# Fitting a minibinder to a Flavobacterium group-specific protein

How does a small protein grip a surface that is greasy in one region and charged in the next? The target, a group-specific protein from Flavobacterium (possibly one domain of it), presents helices rich in leucine and aromatic rings, bordered by lysines and glutamates. Nonpolar side chains generally benefit from burial, whereas charges need water or a partner. An 84-residue minibinder meets this mixed surface with two helices.

Target sequence: MNERWKYQLKTGGLWGVLMIVFSILFTLKEKPLEVQLTSPNFYIRSLVYLLAGTFILGYFNWKAKKKAEENKK

Starting binder: SREAAKAETKDLIILTTIAYLATNLYDFFMIKEAEEELAAAEGDEDEVEMIEDYIKDLKAYQDMGNNIIIGAHLTLLKIRPALN

The two are predicted to dock like this:
Amino acid sequence: MNERWKYQLKTGGLWGVLMIVFSILFTLKEKPLEVQLTSPNFYIRSLVYLLAGTFILGYFNWKAKKKAEENKK
Amino acid sequence: SREAAKAETKDLIILTTIAYLATNLYDFFMIKEAEEELAAAEGDEDEVEMIEDYIKDLKAYQDMGNNIIIGAHLTLLKIRPALN
Repeated sequence: MNERWKYQLKTGGLWGVLMIVFSILFTLKEKPLEVQLTSPNFYIRSLVYLLAGTFILGYFNWKAKKKAEENKK
Repeated sequence: SREAAKAETKDLIILTTIAYLATNLYDFFMIKEAEEELAAAEGDEDEVEMIEDYIKDLKAYQDMGNNIIIGAHLTLLKIRPALN
């Protein structure tokens, strides 16, 4: 497993978790937590958030870090 | 239909609000972690300069993302009354 993939998982995963947390909080007024956690749709959306964070935000942040490293050496 | 457009606009406003909150908190943690790496690099001038450039890019991404999300949010709020 290369360093790029580890970095993308770490940083993209953070964004995905934050998206999941806020999605729960915004829906909590209409649906209790138990209803949300038993819904298949919740798990599908959570997976989409984690994948989007990993492949989109993680990639752009990795690209910025690699650019900075190349400029030093 | 008009009702479908209203429902889609409401869903987009909620999504952009969630994205705004999550992205700004995400950027805060990314910058804080980079600043901790900067402090740990004390004494290595080449590493310090690299991390400072990285932080500069992170802050630029934060400003760009905020402008895009705020613009989309305001546009959605302007469209929502017009659909009434």

All structures and outcomes here are computed predictions, and none has been confirmed by experiment. Each round makes one or two swaps in the parent sequence, meaning the best design so far, and is judged against it. Swaps carry forward only when predicted binding improves.

## Contacts along both binder helices

What happens when Ala22Met in helix 1 is combined with Leu58His in helix 2? The variant is predicted to bind worse. Ala22 nestles against the target's Leu18, Met19 and Phe22, while Leu58 only grazes target Asn61. Methionine may be too long for the alanine's space, but the variant cannot be placed reliably on the target, and neither swap is tested alone.

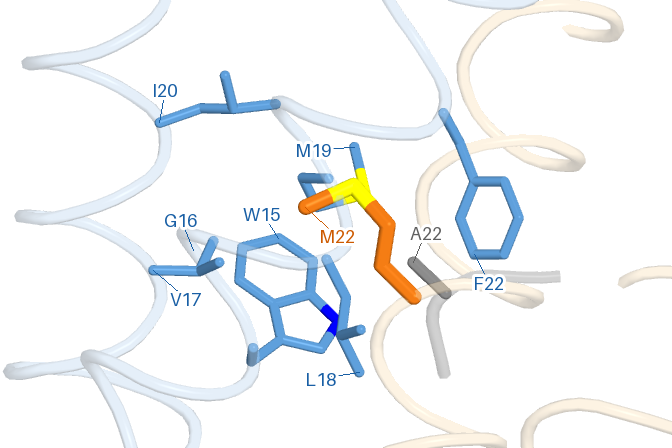
Ala22Met, laid onto the earlier design's pose near target Leu18, Met19 and Phe22, with the old side chain gray, the new one orange and target residues blue. Each close-up shows one of several predicted models, with close polar atoms joined by dashes; the text counts only contacts that most of the models share.

How does Met50Ile, in helix 2, fare? Computed binding stays about the same. Met50 lies against the target's Ala68, Glu69 and Lys72. Isoleucine is shorter and branched but also nonpolar, which may be enough here, although the variant's placement is too uncertain to show its contacts.

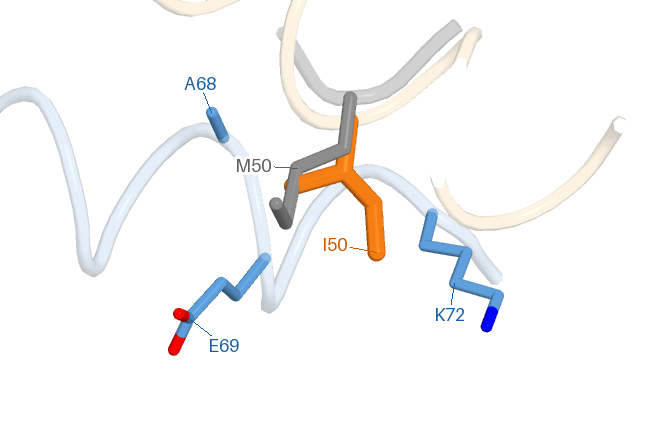
Met50Ile beside target Ala68, Glu69 and Lys72.

What follows from pairing Tyr26Ile in helix 1 with Glu49Asp in helix 2? Predicted affinity is lower. Tyr26 touches the target's Thr11, Leu14, Trp15 and Leu57 and hydrogen-bonds to its Asn61, while Glu49 forms a salt bridge with target Lys72. Isoleucine has a very different shape from tyrosine, and aspartate has less reach than glutamate. Either could matter, and there is no dependable structure to consult.

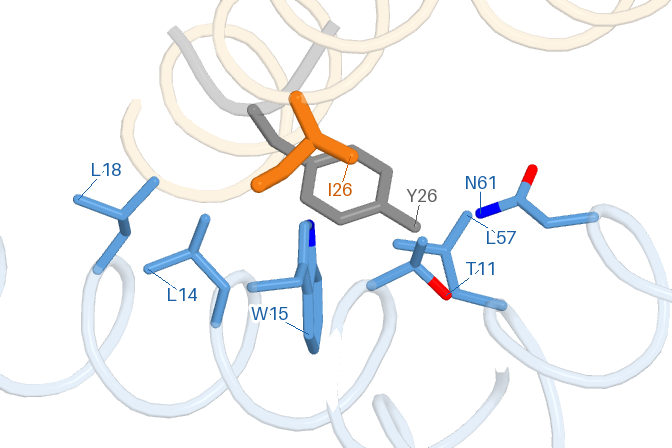
Tyr26Ile among target Thr11, Leu14, Trp15, Leu57 and Asn61.

And what of Tyr26Met alone? It is predicted to bind about as well as the parent sequence. Methionine cannot reproduce the hydroxyl's bond to target Asn61, so that bond appears dispensable. Its flexible chain might cover part of the same nonpolar patch, but its position is unresolved in this round.

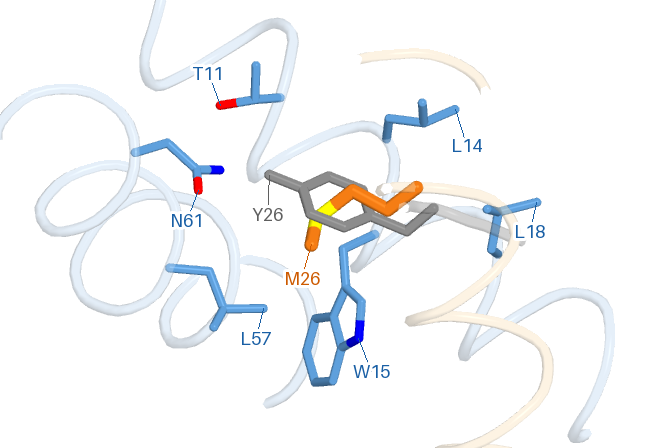
Tyr26Met with target Thr11, Leu14, Trp15, Leu57 and Asn61.

## Helix 1 and the target's aromatic face

What does Leu25Phe do in helix 1? Predicted affinity is essentially unchanged. Leucine rests on the target's Leu18 and Phe22, and phenylalanine meets the same residues. The ring apparently fits, but finds no new partner.

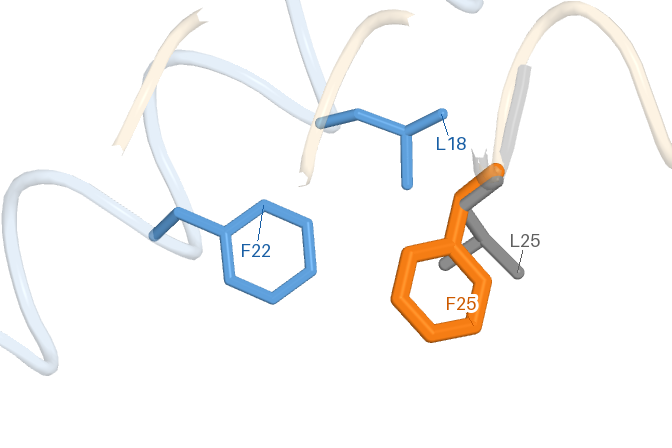
Leu25Phe against target Leu18 and Phe22.

How does the design respond to Ile18Glu, also in helix 1? Computed binding goes up, and Glu18 enters the parent sequence. Isoleucine contacts the target's Met19, Phe22, Ser23 and Phe26, and glutamate keeps all but Met19. Its methylene groups may lie along the rings while its charge stays in water, but no new salt bridge or hydrogen bond appears, and the contacts do not explain the gain.

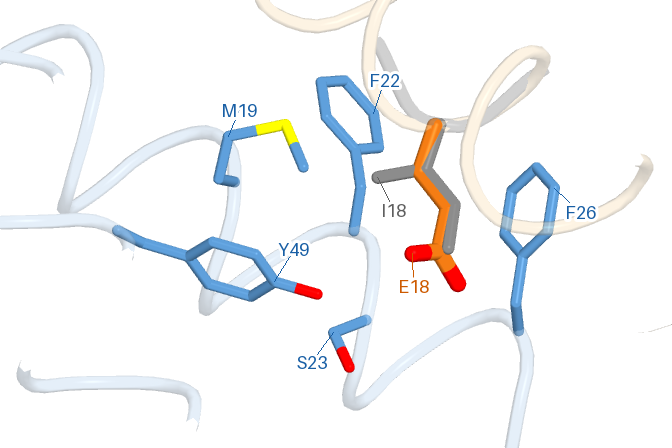
Ile18Glu near target Met19, Phe22, Ser23, Phe26 and Tyr49.

With Glu18 in place, what is the effect of Ala19Ile next door? The variant is predicted to bind much as before. Both side chains touch target Met19, and over in helix 2 the binder's Leu58 now meets target Asn61. There seems to be room for the extra carbons, with little reward for supplying them.

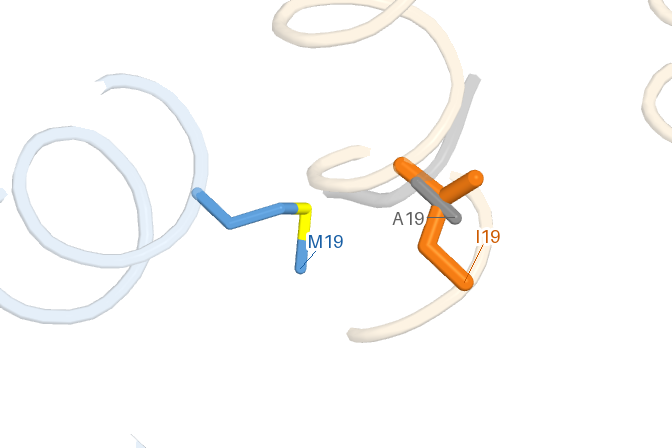
Ala19Ile next to target Met19.

What comes of Tyr26Thr? Computed binding holds level. Threonine stays against the target's Leu14 and Trp15 but gives up Thr11, Leu57 and the hydrogen bond to Asn61. Meanwhile the binder's Glu18, Ala22 and Asp53 pick up target Met19, Trp15 and Ala68, respectively, which may offset the loss. Threonine branches as isoleucine does, so branching alone is a poor explanation for the round containing Tyr26Ile.

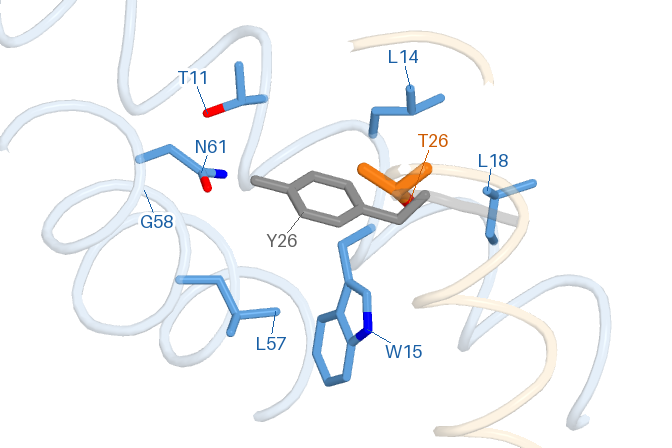
Tyr26Thr amid target Thr11, Leu14, Trp15, Leu57 and Asn61.

What if Tyr26Met and Met50Ile are made together? Predicted affinity hardly moves. Met26 touches the target's Thr11 and Trp15, a smaller footprint than tyrosine's, and Ile50 retains target Ala68, Glu69 and Lys72. The binder's Glu18 regains target Met19, while its Glu47 loses a salt bridge to target Lys72. The result agrees with the neutral effect of each swap in the starting design.

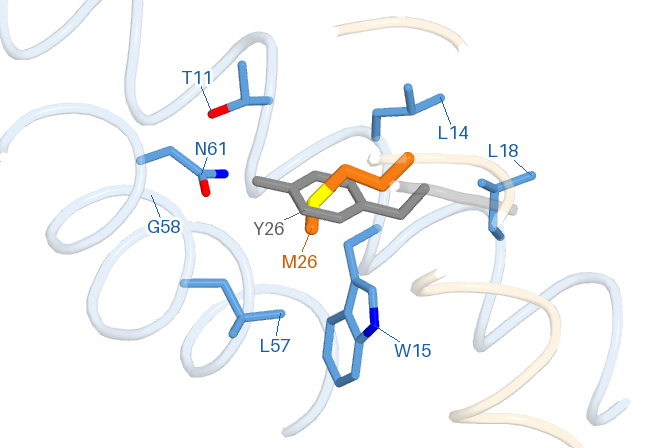
Tyr26Met, from the pair with Met50Ile, near target Thr11, Leu14, Trp15 and Leu57.

Where does Leu21Val, in helix 1, leave the design? It is predicted to bind about equally well. Leucine spans the target's Phe22 and Phe26, whereas the shorter valine reaches only Phe22. The binder's Tyr26 also parts from target Leu57, and its Phe29 from target Leu14. Other binder residues still cover target Phe26, perhaps making the leucine's reach redundant.

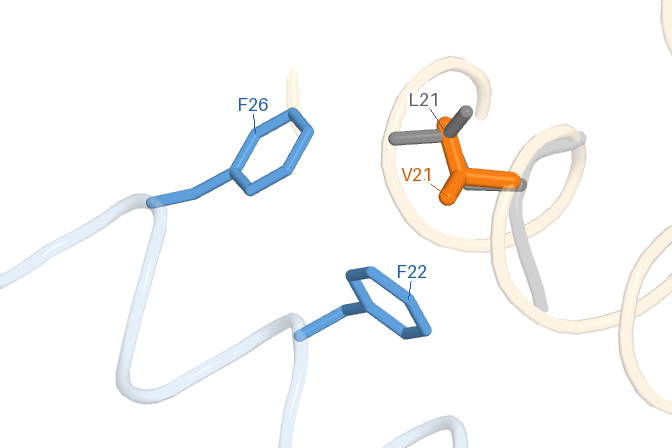
Leu21Val facing target Phe22 and Phe26.

How does Leu25Trp compare with the parent sequence? There is no clear change in computed binding. Tryptophan meets the target's Leu18 and Phe22, just as leucine and phenylalanine do. That nonpolar side chains of such different sizes behave alike suggests that leucine already covers the useful surface.

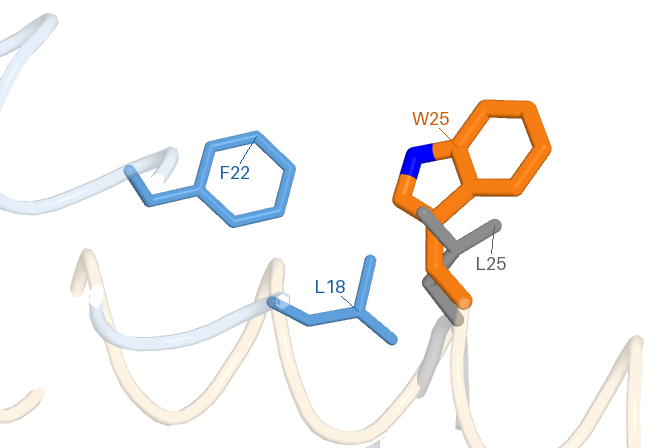
Leu25Trp alongside target Leu18 and Phe22.

## Where polar and nonpolar contacts meet

What do Met50Ser and Asp57Gln, both in helix 2, do together? Predicted affinity remains about the same. Ser50 loses methionine's contact with target Glu69, but keeps Lys72 and hydrogen-bonds to the backbone of Ala68. Gln57 trades aspartate's salt bridge with target Lys67 for a hydrogen bond to the backbone of Ala64, and the binder's Asp53 settles against target Ala68. This region seems to accept alternative polar arrangements.

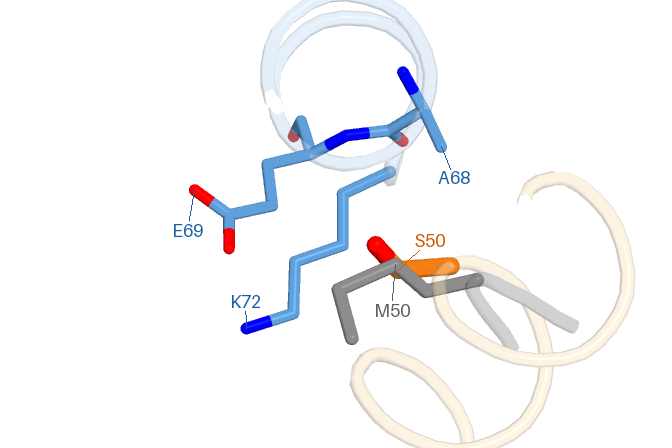
Met50Ser by target Ala68, Glu69 and Lys72.

What happens when Asp57Gln is paired with Thr23Ile in helix 1? Computed binding goes down. In the parent sequence, Thr23 hydrogen-bonds to target Trp15 and Asp57 pairs with target Lys67. Isoleucine has no hydroxyl, and Gln57 is tolerated in the previous round, so suspicion falls on the loss of threonine. This remains an inference, since Thr23Ile is not isolated and the variant has no trustworthy bound structure.

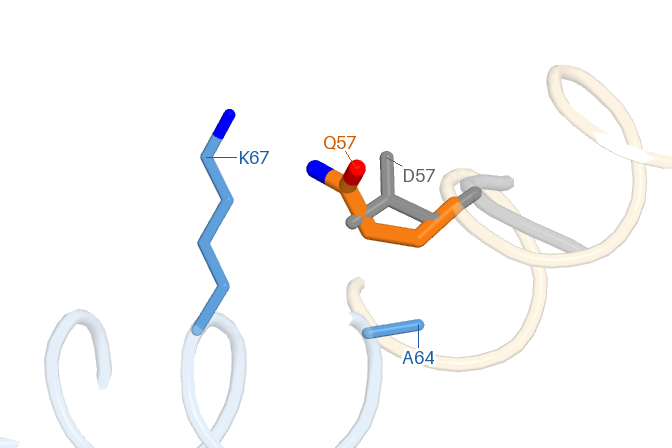
Asp57Gln near target Ala64 and Lys67.

How does Tyr26Met fare alongside Tyr61Asn in helix 2? The pair is predicted to bind better, and both swaps join the parent sequence. Met26 keeps the target's Thr11 and Trp15 while losing Leu14, Leu57 and the bond to Asn61. The binder's Tyr61 leans on target Phe60 and Ala64, which its replacement only brushes. Elsewhere, binder Glu18 regains target Met19 and binder Asp46 leaves target Lys72.

These mostly thinner contacts do not account for the improvement. Tyr26Met is neutral in earlier rounds, which points toward position 61 or the combination, but Tyr61Asn is not tested alone.

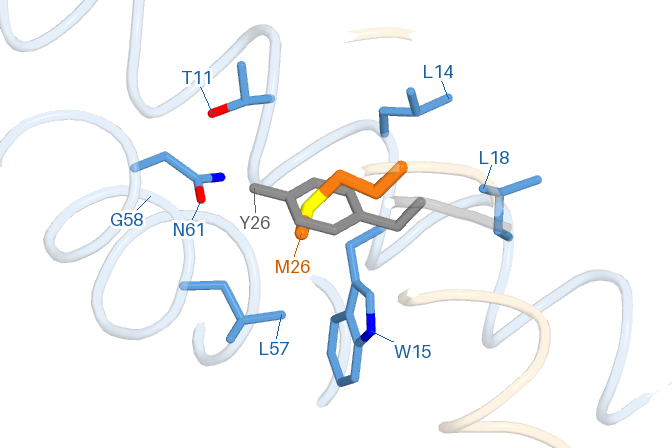
Tyr26Met, from the pair with Tyr61Asn, among target Thr11, Leu14, Trp15, Leu57 and Asn61.

What does Met26Arg do to this new parent sequence? Predicted affinity is far lower. Where methionine touches the target's Thr11 and Trp15, arginine touches Leu14 and Trp15 and hydrogen-bonds to target Asn61. The binder's Ala19 gains target Met19, but its Leu25 loses target Phe22. Tyrosine, methionine and threonine are all tolerated here and all uncharged, so the likely cost is drawing a positive charge out of water into a largely nonpolar patch, which a hydrogen bond does not repay.

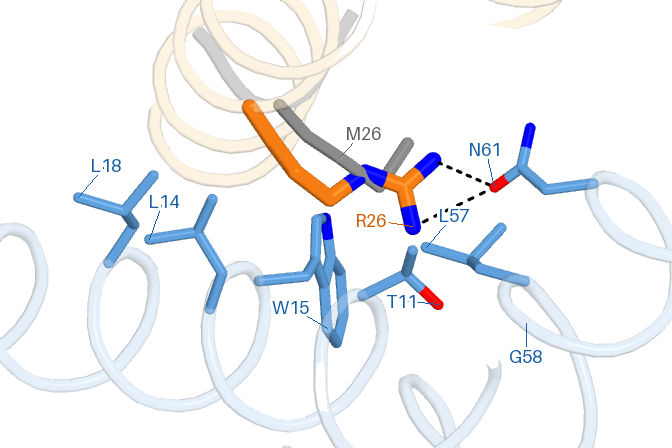
Met26Arg with target Thr11, Leu14, Trp15, Leu57 and Asn61.

What about Glu33Arg, farther along helix 1? This variant is predicted to bind worse. Glu33 forms a salt bridge with target Lys10, and arginine puts a positive charge beside that same lysine. Turning attraction into repulsion is the probable cause, and a restored contact between binder Asp46 and target Lys72 evidently does not make up for it.

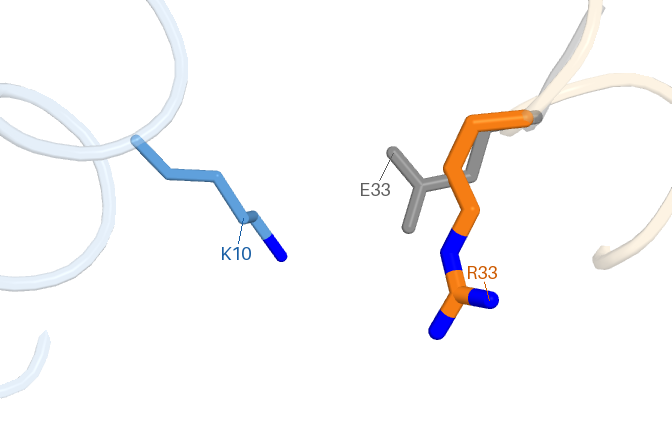
Glu33Arg opposite target Lys10.

## Around the target's phenylalanines

What is the effect of Gly65Phe in helix 2? Computed binding goes up by a large margin, and Phe65 is carried forward. Glycine has no lasting contact with the target, whereas the ring lies against its Ile56, Leu57 and Phe60. The binder's Ala19, Asp46 and Tyr54 also gain packing with target Met19, Lys72 and Tyr7, respectively, while its Asp57 loses packing with target Lys67.

Unlike the rings tried at position 25, this one buries nonpolar surface that the old residue cannot reach, which plausibly explains the difference. Replacing a flexible glycine may also steady the helix.

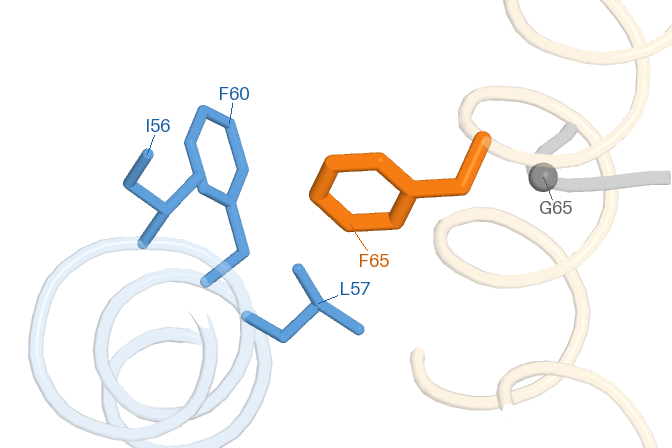
Gly65Phe beside target Ile56, Leu57 and Phe60.

What results from Ala22Gly in helix 1 together with Glu49Pro in helix 2? The variant is predicted to bind about as well as the parent sequence. Ala22 sits among the target's Trp15, Leu18, Met19 and Phe22, which glycine merely skims. Position 49 now has no steady target partner with either residue, and the binder's Met30 gains target Tyr7 while losing target Asn61. Glycine and proline usually destabilize helices, and the contacts do not reveal why no cost appears.

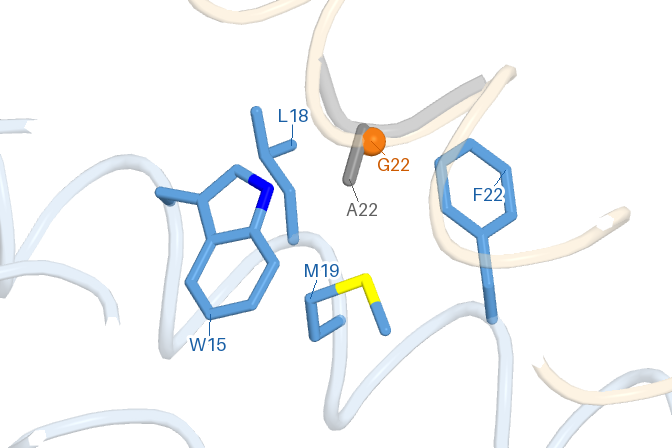
Ala22Gly facing target Trp15, Leu18, Met19 and Phe22.

How does Ile14Arg, in helix 1, turn out? Predicted affinity is about level. Arginine preserves isoleucine's contact with target Phe26, hydrogen-bonds to that residue's backbone and forms a salt bridge with target Glu30. The new bonds may only just repay the cost of ordering a long side chain and partly removing it from water.

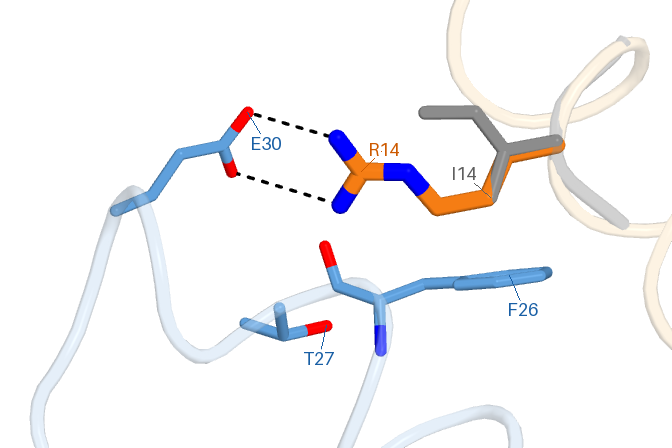
Ile14Arg near target Phe26, Thr27 and Glu30.

## The whole interface

The best design carries Ile18Glu, Tyr26Met, Tyr61Asn and Gly65Phe. It is predicted to bind far better than the starting binder, and its interface is modelled with confidence.

Final binder: SREAAKAETKDLIILTTEAYLATNLMDFFMIKEAEEELAAAEGDEDEVEMIEDYIKDLKANQDMFNNIIIGAHLTLLKIRPALN

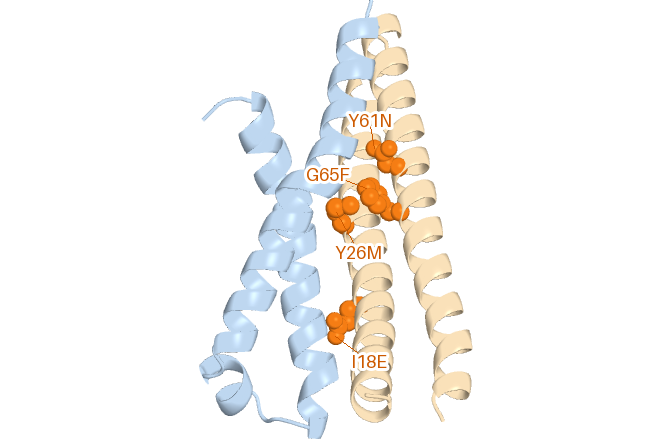
The final complex, with the target pale blue, the binder pale orange and side chains that differ from the start as orange spheres.

The predictions favor a binder that covers both nonpolar stretches of the target. In helix 1, positions 14, 17, 18, 21, 22 and 25 line the target face running from Trp15 to Phe26. Glutamate is preferred to isoleucine at 18, small residues suit 22, and extra bulk at 19 or 25 brings no clear gain. Position 26 accepts uncharged side chains of several sizes. In helix 2, the strongest preference is for phenylalanine over glycine at 65, against target Ile56, Leu57 and Phe60.

Among polar contacts, the predictions favor an acid at binder position 33 facing target Lys10 and, less certainly, threonine at 23 bonded to target Trp15. Asparagine at 61 is favored in company with Met26, and in the final model it hydrogen-bonds to the target's Asn61 and the backbone of its Phe60. Position 50, near the target's lysine-rich tail, is permissive.

The clearest thing to avoid is a positive charge at binder position 26 or 33. The pairs Ala22Met with Leu58His, Tyr26Ile with Glu49Asp, and Thr23Ile with Asp57Gln also lower predicted affinity. On this target, computed binding gains most when a new side chain reaches nonpolar surface that its position had left untouched.